# A minibinder against Colletotrichum EC65

The starting design is an 82-residue helical minibinder that lies across two neighbouring surfaces of the EC65 protein from Colletotrichum.

Target sequence: MKLSLLATIAAVAIASTEACAKYKTCWCERSNFMYEGRLQDNIPWDEDTVKACVDPGTVGYYGQNFKECHRYKKSFFAFIPSKAINNCDWTKKCQSVGATTGYCREKI

Starting binder sequence: SMAEPKKIFARLIALAAAADSPEENRRVIRMLRRFQRRLERMERELKRRNPDGGARPKDQQMAESIKRLKMGAKLTIIVLQQ

A model of the two together, with the target as the first chain:
Amino acid sequence: MKLSLLATIAAVAIASTEACAKYKTCWCERSNFMYEGRLQDNIPWDEDTVKACVDPGTVGYYGQNFKECHRYKKSFFAFIPSKAINNCDWTKKCQSVGATTGYCREKI
Amino acid sequence: SMAEPKKIFARLIALAAAADSPEENRRVIRMLRRFQRRLERMERELKRRNPDGGARPKDQQMAESIKRLKMGAKLTIIVLQQ
């Protein structure tokens, strides 16, 4: 019992995970650059967000003082999933246009 | 990177498996509690970097790994207290 419980605990705790999820709103960020003598990290970057936000996403201001990409279509049918942004796909798109990473909020 | 915390936990599991006295159990429990405090510090740093319940994919993976290691440490302590 003790050894089998410990083996199970270790297997679950150490297992690799994929942490992708769906979000309503995302943006691109740049990091590791100098501005006025200070290193900048996680800075929202409108130009990258605009380039990364392609149909069916809509770029605009959704409560922040920087641009975000919004995609959310709630489904009222059980067999049709709600539409949103996968944060892993979003991050890859941000990187493809020159950003360091993506950031998403409002998880569904 | 989560490689080091996972390696530390694997070693703590091995110590827990080898423990065969109340004194050895208590010693491993103390090590597990120190490890939990390390995980909690890491979790607080991630929360500072990722406000509004959002996350970057790398930070999201790290947060989930921390959550699993925290549960693993808690359950291992429970096993040693039996």

All structures and outcomes here are computational, with each verdict coming from a score of the predicted interface and none from an assay.

One surface is the target's largely hydrophobic N-terminal helix. From the binder's helix 1, K6, F9, I13 and A16 lie along target L6, I9, A10, A13 and I14, while R68, L69, L75 and V79 of helix 3 also rest against this stretch. The other surface is more polar. Here the binder loop carrying N50, P51, A55 and R56 meets target strand residues E29, Y103 and C104. Just beyond that loop, binder P57 sits on target C88 and T91, and binder Q60 hydrogen-bonds to target A19, Y23 and N87.

Each trial makes an edit to the working design, meaning the best so far, and is judged against it.

## The loop and helix 3

Trial 1, R56->K, leaves predicted affinity about where it was. The arginine forms a salt bridge with target E29, hydrogen-bonds to N42 and lies against Y103. Lysine keeps the charge but holds no consistent contact. The pose moves, and binder N50, P51 and A55 also lose their hold on the target strand. The contacts do not explain why so much can go at so little cost.

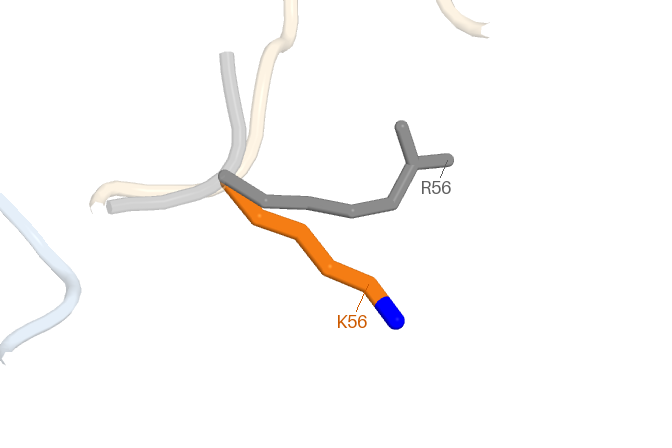
R56->K, with the old binder laid onto the new pose and no target residue near enough to draw; close-ups show the old side chain in gray, the new in orange and target residues in blue. The close-ups each come from a single predicted structure, whose polar contacts are dashed; the text follows the consensus of the predictions, so the two can differ.

In trial 2, L75->I, computed binding goes down. Leucine rests on target I9, whereas the isoleucine variant cannot be placed with confidence. The two side chains are the same size, so branching next to the backbone may be the problem, since it suits a helix less well and changes the side chain's reach.

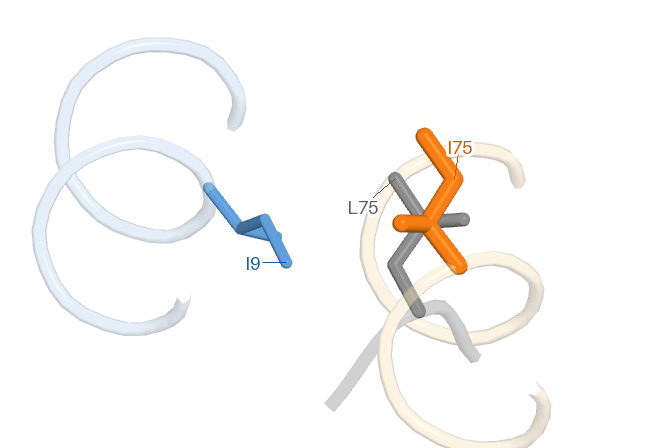
L75->I beside target I9.

With E64->Q in trial 3, the score hardly moves. The glutamate lies against target T17, and the glutamine settles on nothing. Binder N50 and P51 also let go of target Y103, and binder P57 of T91. The charge at 64 appears dispensable.

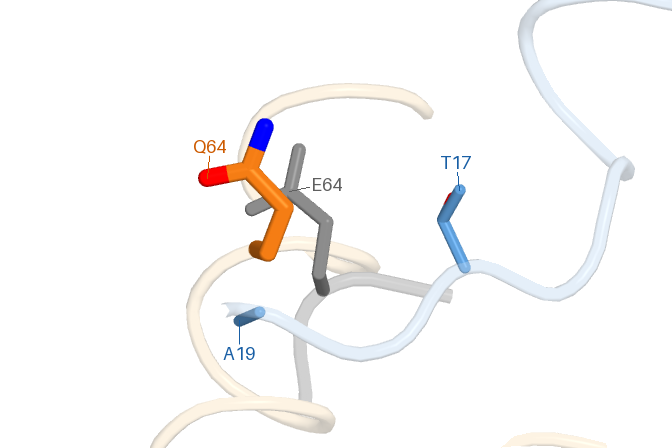
E64->Q near target T17 and A19.

Trial 4 tries L75->Y, and computed binding holds level. Tyrosine sits on target I9 as leucine does, so there seems to be room for a ring, although it finds no new partner.

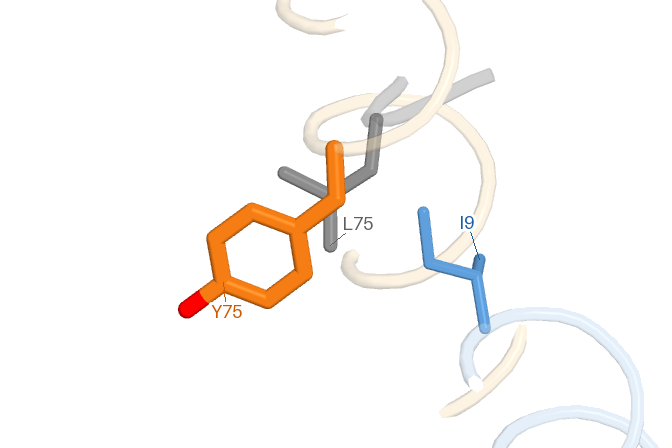
L75->Y next to target I9.

A55->I, in trial 5, is neither superior nor inferior by the score. Alanine makes a backbone-to-backbone hydrogen bond with target C104. Isoleucine gives that up and only grazes Y23, Y103 and C104, while binder N50 leaves Y103 and R56 loses its salt bridge to E29. The branched side chain may disturb the loop's approach to the strand, though with no clear penalty.

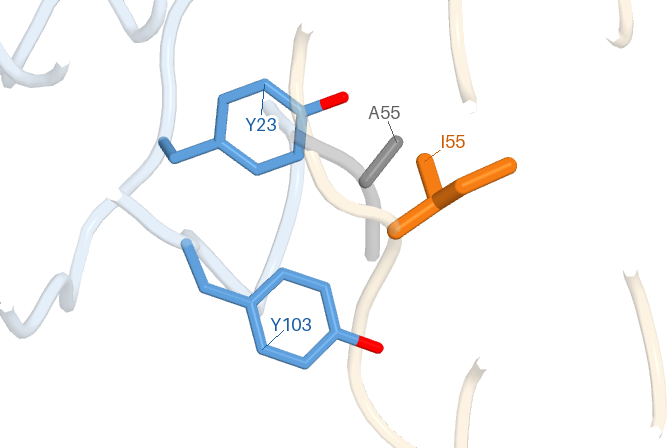
A55->I with target Y23 and Y103.

## Helix 1 and the surroundings of target Y23 and Y103

Trial 6 makes the edit A10->Q, with no real change in predicted affinity. The binder's alanine only brushes target I14. The glutamine variant has no dependable pose, so I cannot say whether the longer, polar side chain reaches anything.

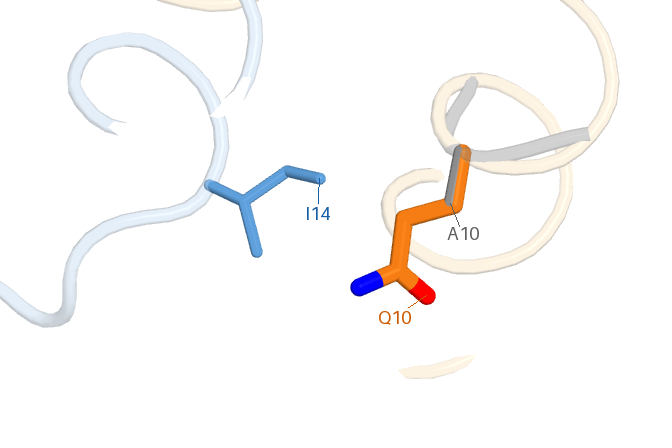
A10->Q near target I14, with the variant laid onto the earlier design's pose.

For P51->S in trial 7, computed binding is much the same. The proline's backbone hydrogen-bonds to target Y103, but serine keeps no lasting contact and the binder shifts. Binder K58 comes onto Y103, while binder N50 leaves it, A55 parts from target C104 and I13 from target L6. The new arrangement apparently serves about as well as the old.

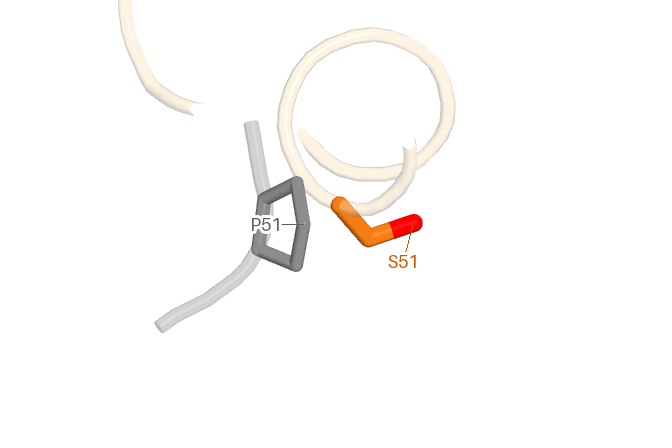
P51->S, with the old binder laid onto the new pose and no target residue close enough to show.

Trial 8, Q60->V, ties with the working design. Glutamine hydrogen-bonds to the backbone of target A19 and to Y23 and N87. Valine's short, nonpolar side chain cannot do that and makes no stable contact. The links from binder P51 to target Y103 and from binder E64 to target T17 go too. Glutamine's bonds evidently count for less than their appearance suggests.

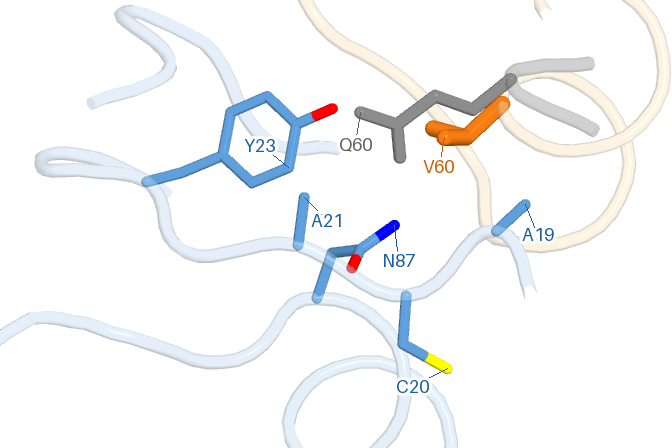
Q60->V among target A19, C20, A21, Y23 and N87.

Q60->Y follows in trial 9, and predicted affinity again stays put. Tyrosine offers a hydroxyl on a bulky ring in place of the amide, but the pose is too uncertain to show whether it replaces any of glutamine's bonds.

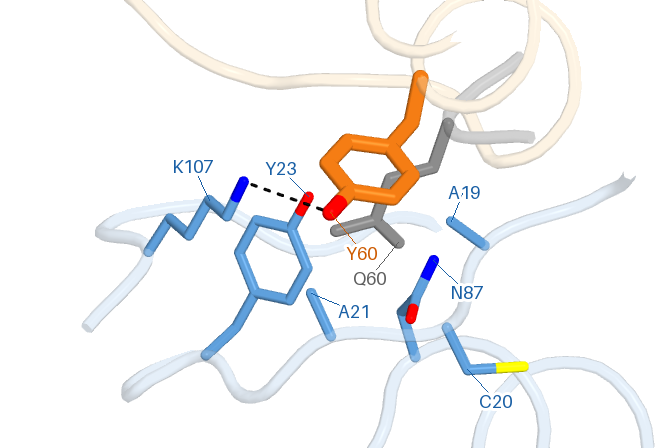
Q60->Y with target A19, Y23, N87 and K107 nearby.

In trial 10, Q60->H makes no appreciable difference to the score. Histidine can donate and accept hydrogen bonds as glutamine does, but here too the model fails to settle on a placement, leaving its contacts unknown.

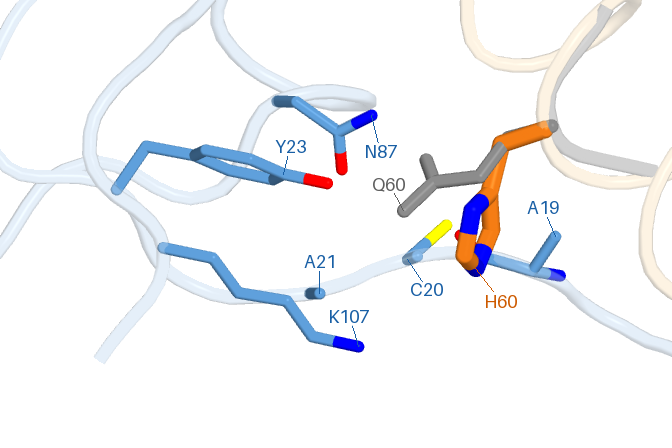
Q60->H near target A19, Y23, N87 and K107, with the variant laid onto the earlier design's pose.

Trial 11 is A55->N, and computed binding neither rises nor falls. Asparagine preserves the backbone hydrogen bond with target C104, and its amide adds nothing. The contact at this position is made by the main chain.

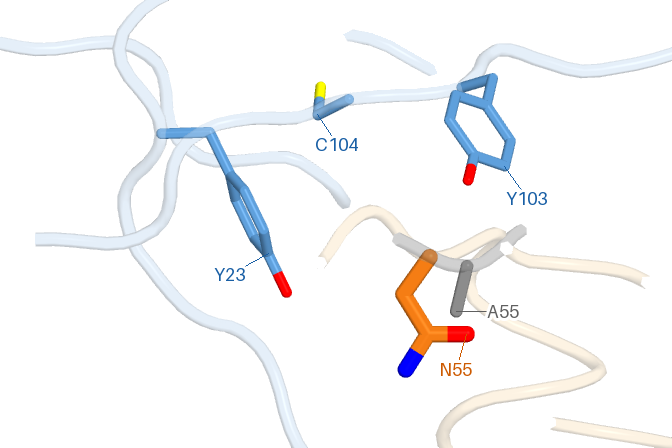
A55->N beside target Y23, Y103 and C104.

With L75->F in trial 12, predicted affinity is essentially unchanged. The pose is unreliable, so I cannot tell whether the ring inherits leucine's contact with target I9. Both aromatics are tolerated by the score, which suggests that isoleucine's trouble is shape more than bulk.

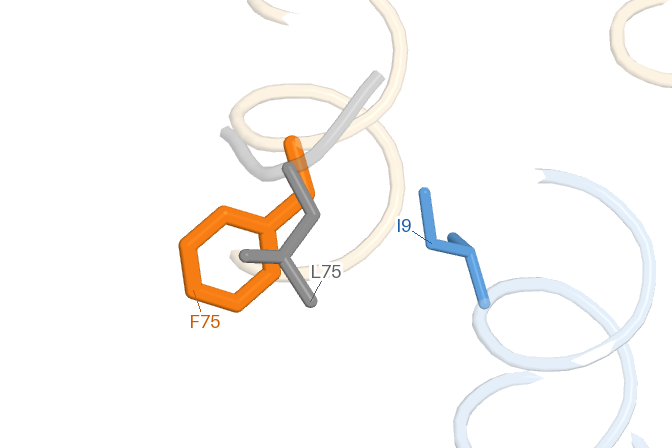
L75->F alongside target I9.

Trial 13, P51->L, scores on a par with the working design. It repeats the pattern of serine: the backbone bond to target Y103 disappears, the pose slides, binder K58 takes up Y103, and binder I13, N50 and A55 lose the same contacts as before. Such different replacements behaving alike suggests that proline's rigidity holds this loop arrangement, without being needed for the score.

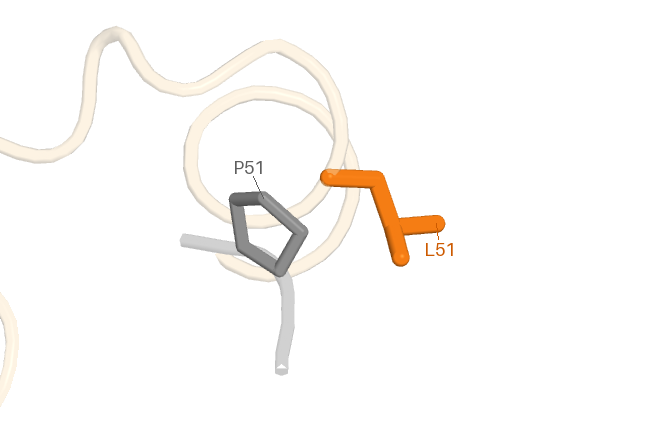
P51->L, with the old binder laid onto the new pose and no target residue within drawing range.

## The start of helix 3 and its neighbours, and the helix 1 face

In trial 14, P57->L, predicted affinity increases greatly. Leucine lies on target C88 and T91, the same partners as proline, and the only contact lost is binder P51's backbone bond to Y103. The list of partners therefore does not explain the gain. My inference is that a longer, flexible aliphatic side chain fits this patch more snugly than the proline ring. The L57 variant becomes the working design.

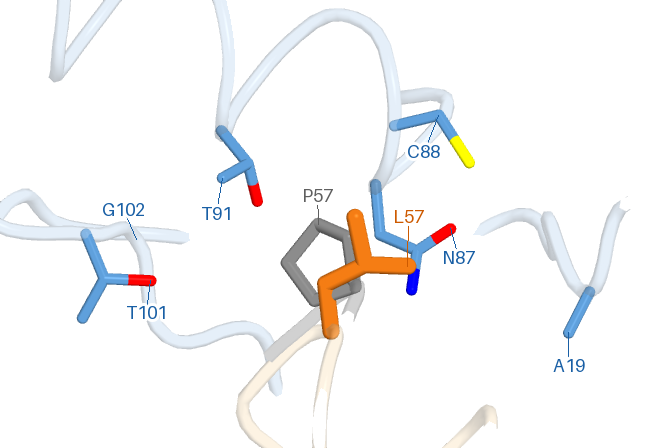
P57->L facing target C88 and T91, with A19, N87, T101 and G102 around it.

Trial 15 brings A16->Q, and computed binding goes down sharply. The binder's alanine sits against target L6, with its backbone hydrogen-bonded to target K2. With glutamine, no trustworthy pose emerges. The helices probably approach too closely here to accommodate a long polar side chain.

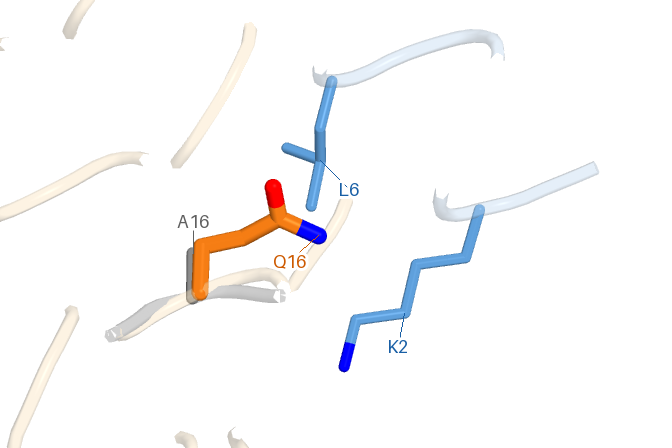
A16->Q by target K2 and L6, with the variant laid onto the earlier design's pose.

L57->F, in trial 16, is far inferior by the score. Phenylalanine abandons target C88 and T91 and lies on W27 and R105 instead. Binder A55 loses its bond to target C104, R56 comes off target T101, and R68 off target T17. Hydrophobicity alone is not enough, it seems: the patch that takes leucine may be unable to seat a broad, rigid ring.

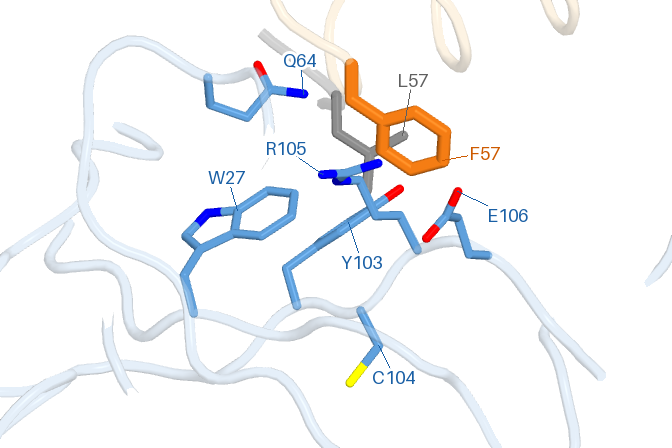
L57->F near target W27, Y103, C104 and R105, with the old binder laid onto the new pose.

With Q60->N in trial 17, computed binding goes up. In the working design, glutamine hydrogen-bonds to target N87 and the backbone of A19. Asparagine, a methylene shorter, exchanges these for a bond to target Y23. A compact amide may fit here with less strain, an option that valine, tyrosine and histidine do not offer, although those were tried before L57 was in place. N60 is carried forward alongside L57.

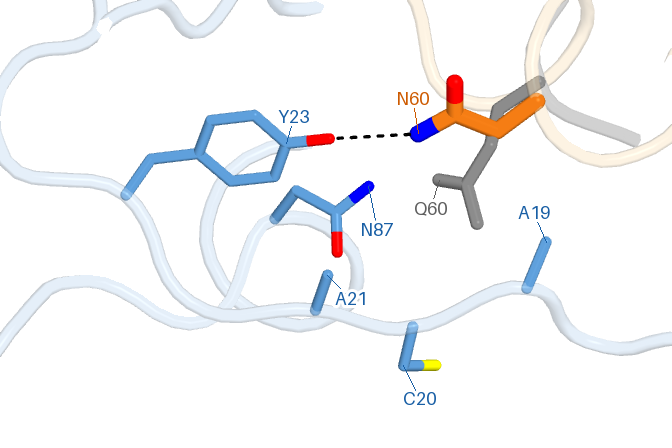
Q60->N with target A19, C20, A21, Y23 and N87.

Trial 18, I13->V, has no notable effect on predicted affinity. Valine still covers target L6 and A10, though binder V79 slips off target L5. The smaller branched hydrophobe seems adequate, but the working design keeps isoleucine.

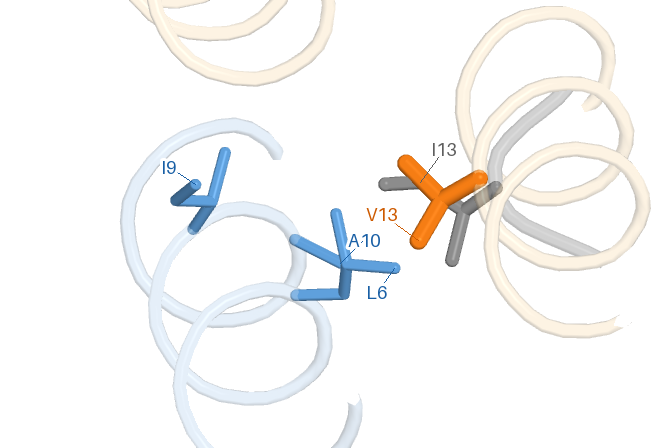
I13->V against target L6, I9 and A10.

In trial 19, A55->G, predicted affinity increases. Glycine retains the backbone hydrogen bond with target C104, and binder Q61 gains contact with target E18. Neither isoleucine nor asparagine helped here in the starting design, so the useful property may be glycine's backbone freedom, which could let the loop meet the strand while helix 3 settles. The edit is kept.

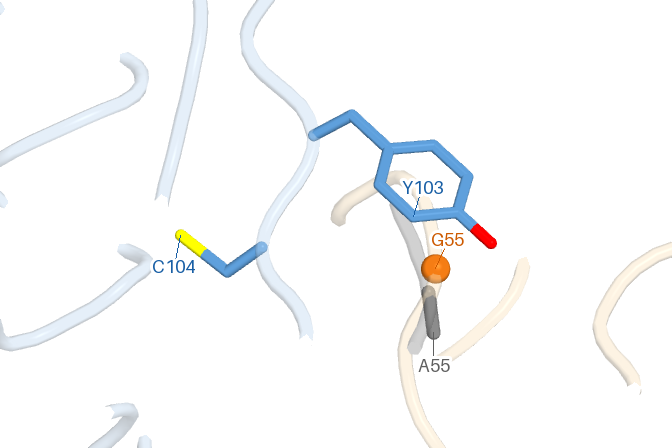
A55->G beside target Y103 and C104.

## The whole interface

The best design combines A55->G/P57->L/Q60->N. It is far superior to the start by the score, and its interface is predicted with confidence.

Final binder sequence: SMAEPKKIFARLIALAAAADSPEENRRVIRMLRRFQRRLERMERELKRRNPDGGGRLKDNQMAESIKRLKMGAKLTIIVLQQ

The starting contacts along the target's N-terminal helix are all present. In the loop, binder N50 and D52 now hydrogen-bond to target Y103, and in helix 3, binder Q61 bonds to the backbone of target E18.

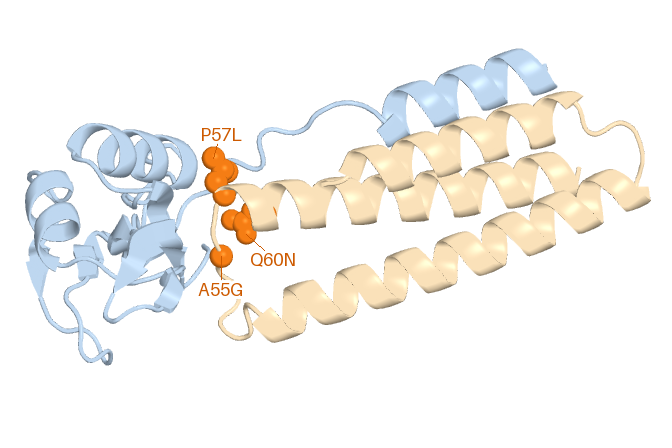
The final complex, with the target in pale blue, the binder in pale orange and the side chains that differ from the start as orange spheres.

Along the target's N-terminal helix, the predictions favor a close, nonpolar binder face. That means a small residue such as alanine at 16, isoleucine or valine at 13, and leucine at 75, where aromatics bring no gain. Binder F9, L69 and V79 complete this face but were never varied. Glutamine at 16 and isoleucine at 75 are the substitutions to avoid.

On the other surface, modelled binding is most sensitive to binder position 57, where it favors leucine on target C88 and T91 and strongly disfavors phenylalanine. The predictions also prefer glycine at 55, pairing through its backbone with target C104, and a short amide at 60 directed at target Y23. Binder R56 and E64 contact the target, but conservative edits to them are neutral in the starting design, as are both replacements of P51. Overall, the predictions favor a well-fitted aliphatic side chain at the head of helix 3 with compact residues around it, over added bulk or a richer set of hydrogen bonds.